User: An exposed phenylalanine sits on a helix of the hydrogenase maturation factor HypA from Crocosphaera subtropica. How does this antibody Fv meet it?

Target: MHELGITQNIVAIVLEQARGASVKRVTLEIGKLSAIMPEAIRFCFDICCQDTLLEGVTLEIIETEGKGKCRHCGHEIRLSQPFGQCDRCDSFELDIIQGQELQIKEMEVEELCV

Starting Fv: VH: QVQLQESGPGLVKPSETLSLTCTVSGFSMNEGLWHWVRQAPGKGLEWLGVIISEGITRYNTPFTSRLTISVDTSKNQFSLKLSSVTAADTAVYYCARSVDYSLDHWGQGTLVTVSS VL: EIVLTQSPDFQSVTPKEKVTITCRASQSVENYLHWYQQKPDQSPKLLIKHVSELVSGIPSRFSGSGSGTDFTLTINSLEAEDAATYYCQQNYRARFTFGQGTKLEIK

Advisor: That is target Phe43, surrounded by heavy chain (HC) Leu33, Val50, Ile52, Ile56 and Arg58, and light chain (LC) Ala94. Nearby, CDR-H3 hydrogen-bonds to target Glu39. Numbering is sequential along each chain. All structures and outcomes here are computed predictions, not laboratory measurements.

User: With that as the baseline, what do HC Leu33Thr and Tyr101Arg do?

Advisor: The candidate underperforms badly in silico. In the baseline, Leu33 in CDR-H1 lies against target Glu39, Ala40 and Phe43, while Tyr101 in CDR-H3 contacts target Glu39 and Arg42. The candidate has no reliable pose. Lost nonpolar contact or repulsion from Arg42 could each contribute.

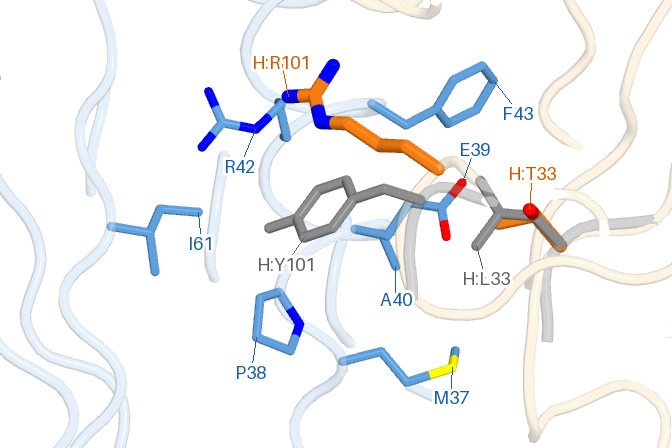
HC Leu33Thr and Tyr101Arg are overlaid on the baseline pose, old side chains gray and new orange, with target residues including Glu39, Arg42 and Phe43 in blue. Each close-up shows one of several predicted models, with close polar atoms joined by dashes; the text counts only contacts that most of the models share.

User: What about HC Ser53Tyr with Arg58Lys, in CDR-H2?

Advisor: They leave the prediction about level. Ser53 only grazes target Met1, whereas tyrosine hydrogen-bonds to target His2. Lysine keeps arginine's contact with target Phe43 and adds a salt bridge to Asp46. The added contacts bring no evident benefit, so neither mutation is kept.

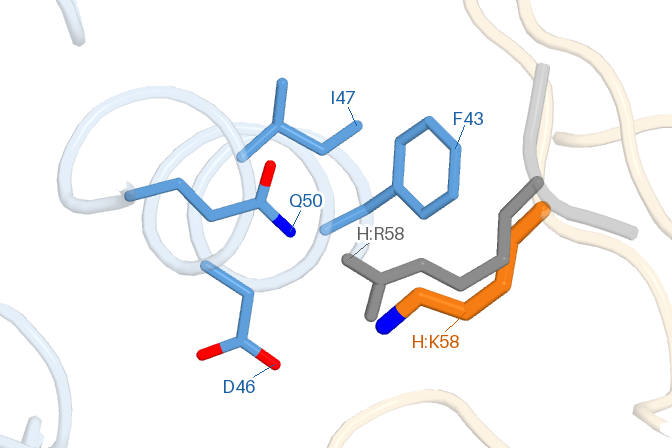
HC Arg58Lys is shown beside target Phe43 and Asp46.

User: And HC Gly32Ile with Ser102Ile?

Advisor: This pair underperforms sharply in silico. Gly32 brushes target Met37, and Ser102 has no stable target contact. The candidate cannot be placed reliably, so crowding by the larger side chains is only a guess.

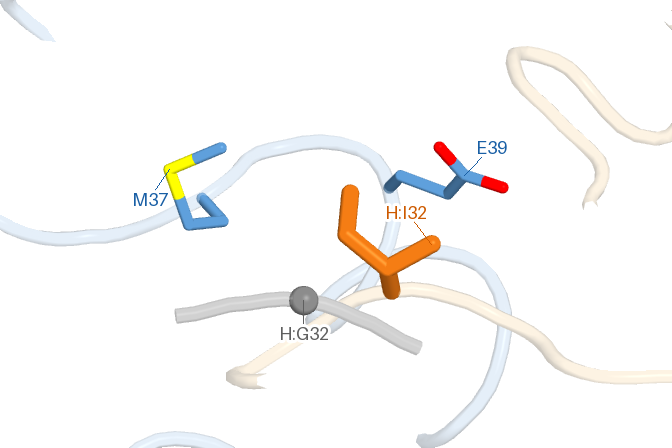
HC Gly32Ile appears near target Met37 and Glu39.

User: How does HC Ser102Val fare alone?

Advisor: It roughly ties the baseline and is not kept. Valine just reaches target Glu39, and HC Asp100 comes near the like-charged target Glu63. A branched side chain seems tolerated here, hinting that Gly32Ile is the previous pair's larger problem.

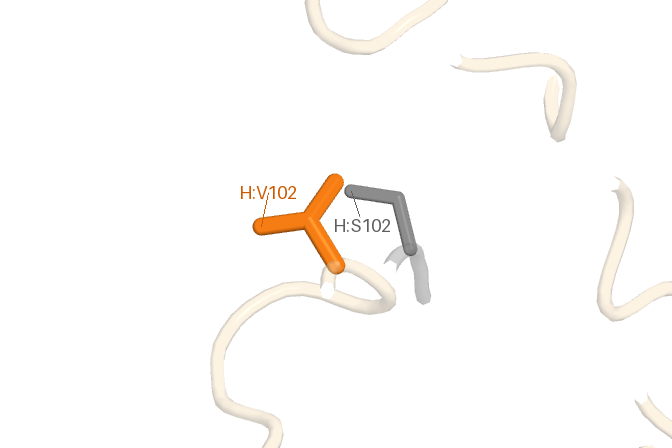
HC Ser102Val is shown with no target residue close enough to draw.

User: What does LC Ala94Val do in CDR-L3?

Advisor: It makes little computed difference, so alanine stays. Valine retains the contact with target Phe43 and also touches Asp46, which gains a salt bridge from HC Arg58. There appears to be room for valine, but no reward.

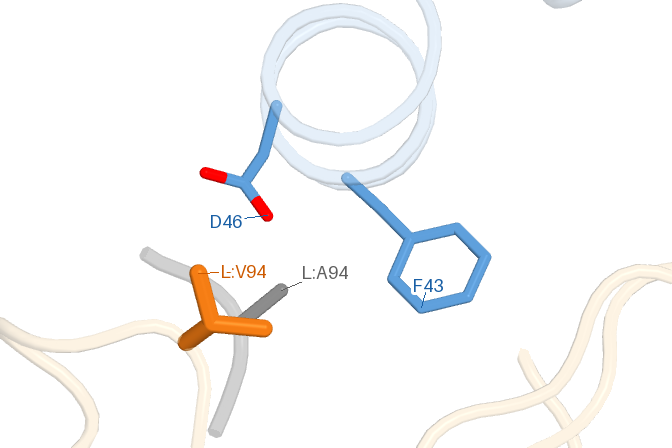
LC Ala94Val sits beside target Phe43 and Asp46.

User: And HC Ile52Asn?

Advisor: In silico, it underperforms by a wide margin. Isoleucine rests against target Phe43, while the asparagine candidate yields no dependable pose. A polar amide is probably a poor partner for that ring.

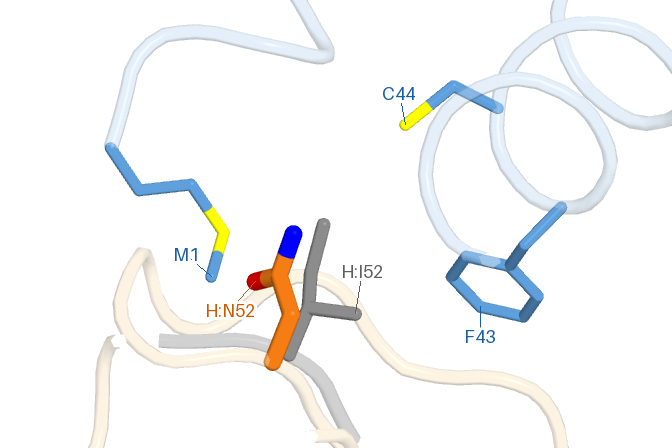
HC Ile52Asn is overlaid on the baseline pose near target Met1, Phe43 and Cys44.

User: What about HC Ile56Val with LC Tyr32Phe?

Advisor: This candidate outperforms in silico and becomes the baseline. The smaller valine still touches target Leu4 and Phe43. Phenylalanine in CDR-L1 loses tyrosine's hydrogen bond to target Arg42 but still lies against it. HC Arg58 also gains a salt bridge to target Asp46. Neither mutation can be credited alone.

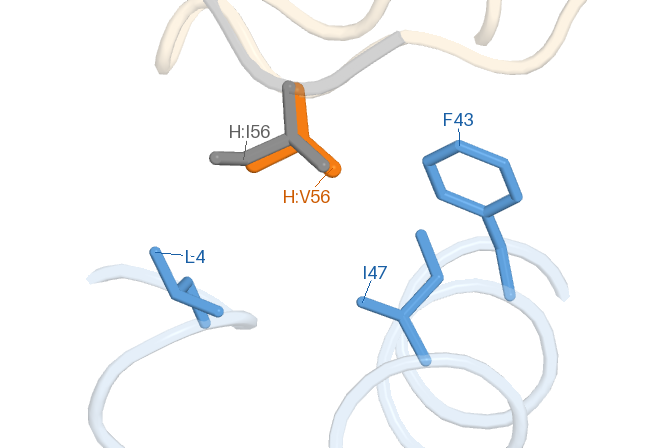
HC Ile56Val is shown with target Leu4, Phe43 and Ile47.

User: How does HC Leu33Val compare with that?

Advisor: It underperforms in silico. Leucine spans target Glu39, Ala40 and Phe43, but valine reaches only Glu39. Length seems to matter here as well as hydrophobicity.

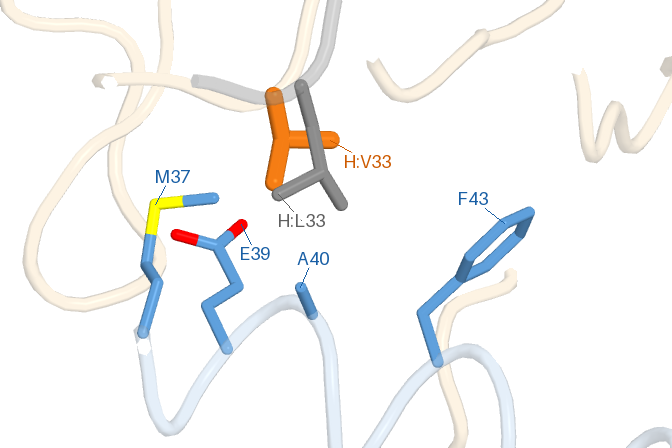
HC Leu33Val faces target Glu39, Ala40 and Phe43.

User: And HC Val50Tyr?

Advisor: Tyrosine underperforms heavily in silico. Valine sits against target Phe43, and no trustworthy pose emerges after the mutation. The space may be too tight for an aromatic ring.

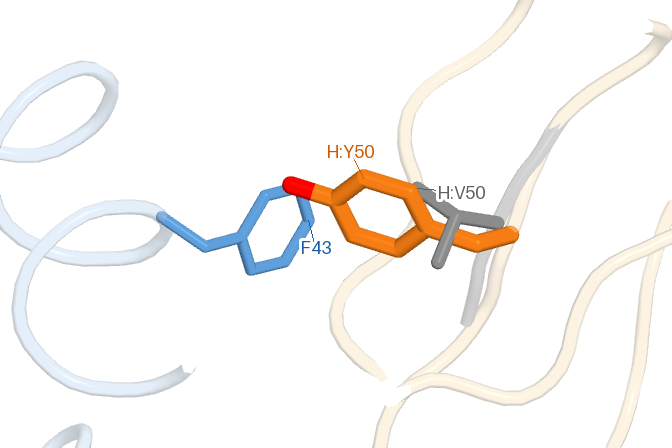
HC Val50Tyr is overlaid on the baseline pose beside target Phe43.

User: What happens with HC Ser98Gly and LC Arg93Tyr?

Advisor: The result is about even, and the baseline stands. Glycine drops serine's hydrogen bond to target Glu39, and HC Val99 loses its own, though LC Asn91 supplies another. Tyrosine trades arginine's hydrogen bonds to target Gly56 and Thr58 for glancing contacts, and LC Phe32 leaves target Arg42. The contacts do not explain why this costs so little.

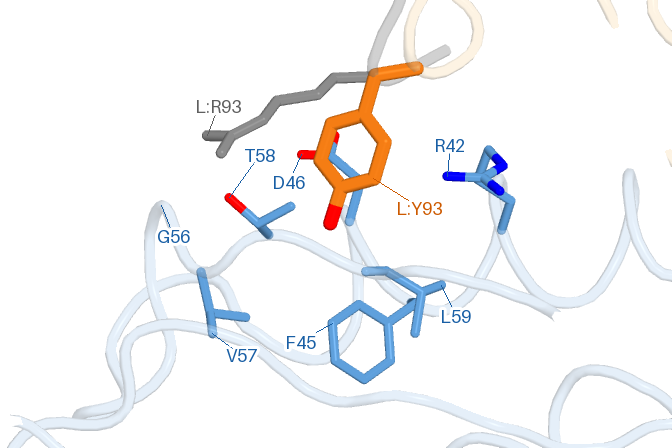
LC Arg93Tyr is shown near target Asp46, Gly56, Val57 and Thr58.

User: What about HC Arg58Trp?

Advisor: It underperforms greatly in silico. Tryptophan keeps contact with target Phe43 and reaches Ile47 and Gln50, but loses the salt bridge to Asp46. HC Glu54 also comes away from target Leu4, so the bulky ring may displace CDR-H2.

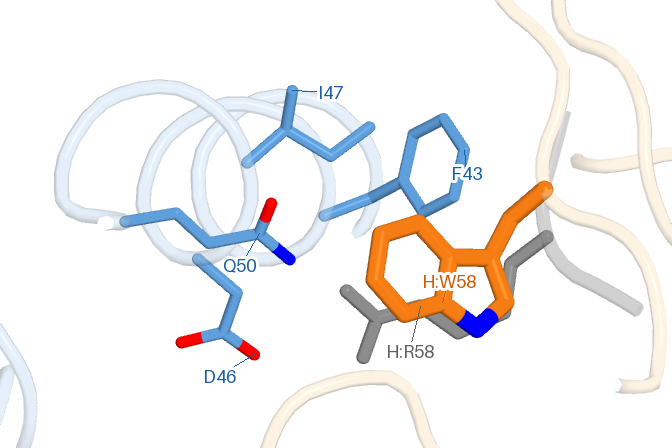
HC Arg58Trp appears with target Phe43, Asp46, Ile47 and Gln50.

User: And HC Tyr101Ile?

Advisor: This mutation underperforms severely in silico. Tyrosine lies against target Glu39 and hydrogen-bonds to it through the backbone. The candidate's pose is uncertain, but a beta-branched side chain might distort that arrangement or miss the ring's broad contact.

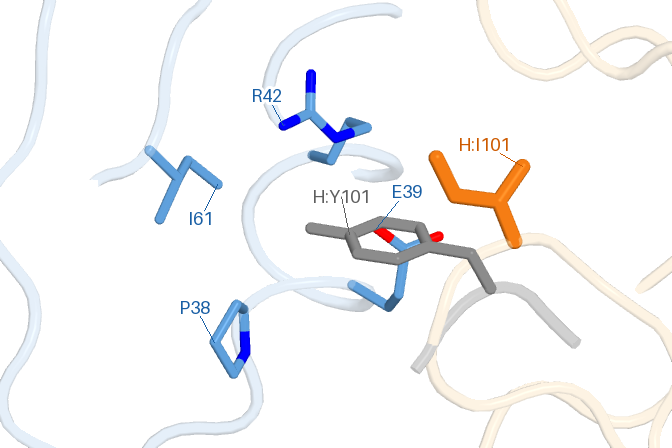
HC Tyr101Ile is shown near target Pro38, Glu39 and Arg42.

User: What does HC Arg58Glu do?

Advisor: Glutamate outperforms arginine in silico and joins the baseline. It still touches target Phe43, while the salt bridge to target Asp46 passes from HC Arg58 to LC Arg93. Removing a competing positive charge may favor that pairing.

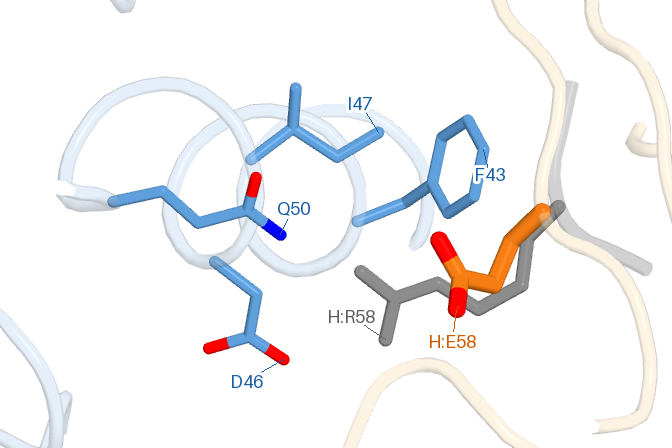
HC Arg58Glu sits near target Phe43 and Asp46.

User: How about HC Val56Leu with Thr57Val?

Advisor: Together they underperform steeply in silico. Position 56 shifts from target Leu4 and Phe43 to Met1 and Ile47, while position 57 remains marginal. HC Glu54 loses its hydrogen bond to target Leu4, and LC Arg93 its salt bridge. Leucine's shape may be responsible, but the mutations are not separated.

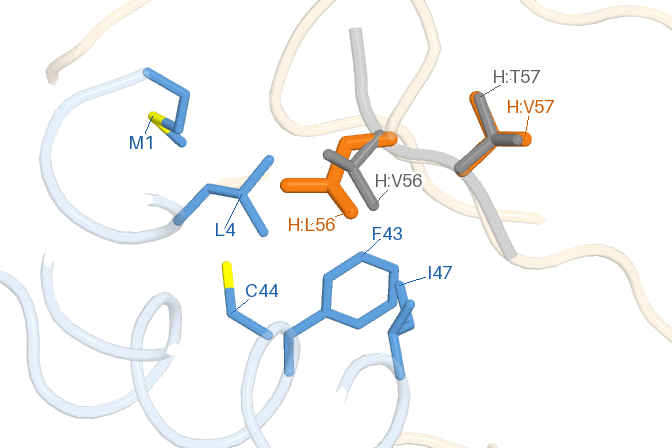
HC Val56Leu and Thr57Val are shown with target Met1, Leu4, Phe43 and Ile47.

User: And HC Gly32Trp with His35Asn?

Advisor: In silico, the candidate underperforms by a long way. Tryptophan presses on target Met37, which glycine only skims, and neither residue at 35 makes a lasting target contact. HC Val99 loses its backbone hydrogen bond to target Glu39, suggesting that one or both mutations disturb CDR-H3.

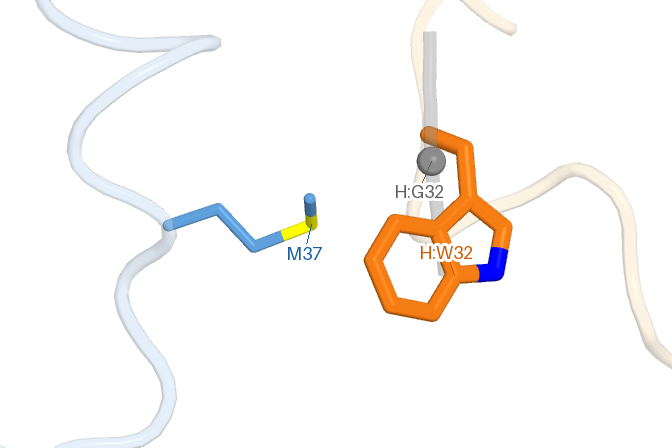
HC Gly32Trp lies beside target Met37.

User: What about LC Phe96Ser?

Advisor: It outperforms the baseline in silico and is kept. Phenylalanine in CDR-L3 scarcely reaches target Glu39, and serine has no consistent target contact, but HC Leu33 now also touches target Met37. Removing bulk may let neighboring loops settle, though the contacts do not establish this.

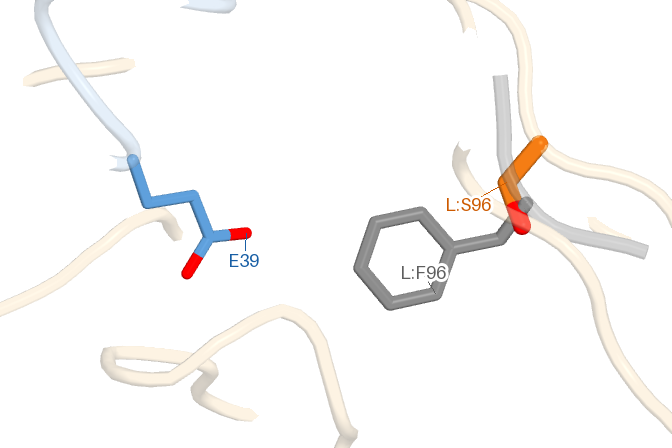
LC Phe96Ser is shown with target Glu39.

User: Which design ranks highest, and what does this target want?

Advisor: The best carries HC Ile56Val and Arg58Glu with LC Tyr32Phe and Phe96Ser. It far outperforms the start in silico, with a confidently modelled interface.

Its sequence: VH: QVQLQESGPGLVKPSETLSLTCTVSGFSMNEGLWHWVRQAPGKGLEWLGVIISEGVTEYNTPFTSRLTISVDTSKNQFSLKLSSVTAADTAVYYCARSVDYSLDHWGQGTLVTVSS VL: EIVLTQSPDFQSVTPKEKVTITCRASQSVENFLHWYQQKPDQSPKLLIKHVSELVSGIPSRFSGSGSGTDFTLTINSLEAEDAATYYCQQNYRARSTFGQGTKLEIK

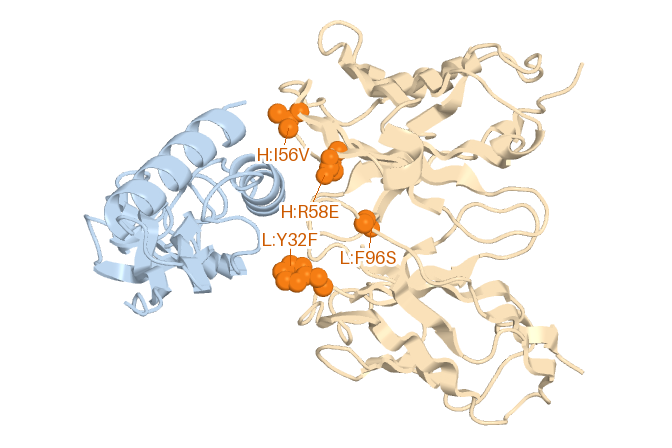
The whole complex shows HypA in pale blue and the Fv in pale orange, with mutated side chains as orange spheres.

The predictions favor a snug aliphatic pocket around target Phe43, built from HC Leu33, Val50, Ile52 and Val56 with a small residue at LC 94. They favor holding target Glu39 with the backbone of HC 99 to 101, keeping tyrosine at 101. At the rim, the best design sets LC Phe32 against target Arg42, hydrogen-bonds HC Glu54 to the target's N-terminal backbone, and pairs LC Arg93 with target Asp46. Glutamate is preferred at HC 58, and serine over phenylalanine at LC 96.

They disfavor a shorter side chain at HC 33, a polar one at HC 52, and large rings at HC 50 or 58. Bulk at HC 32 and leucine at HC 56 also look risky, although that evidence comes only from paired mutations.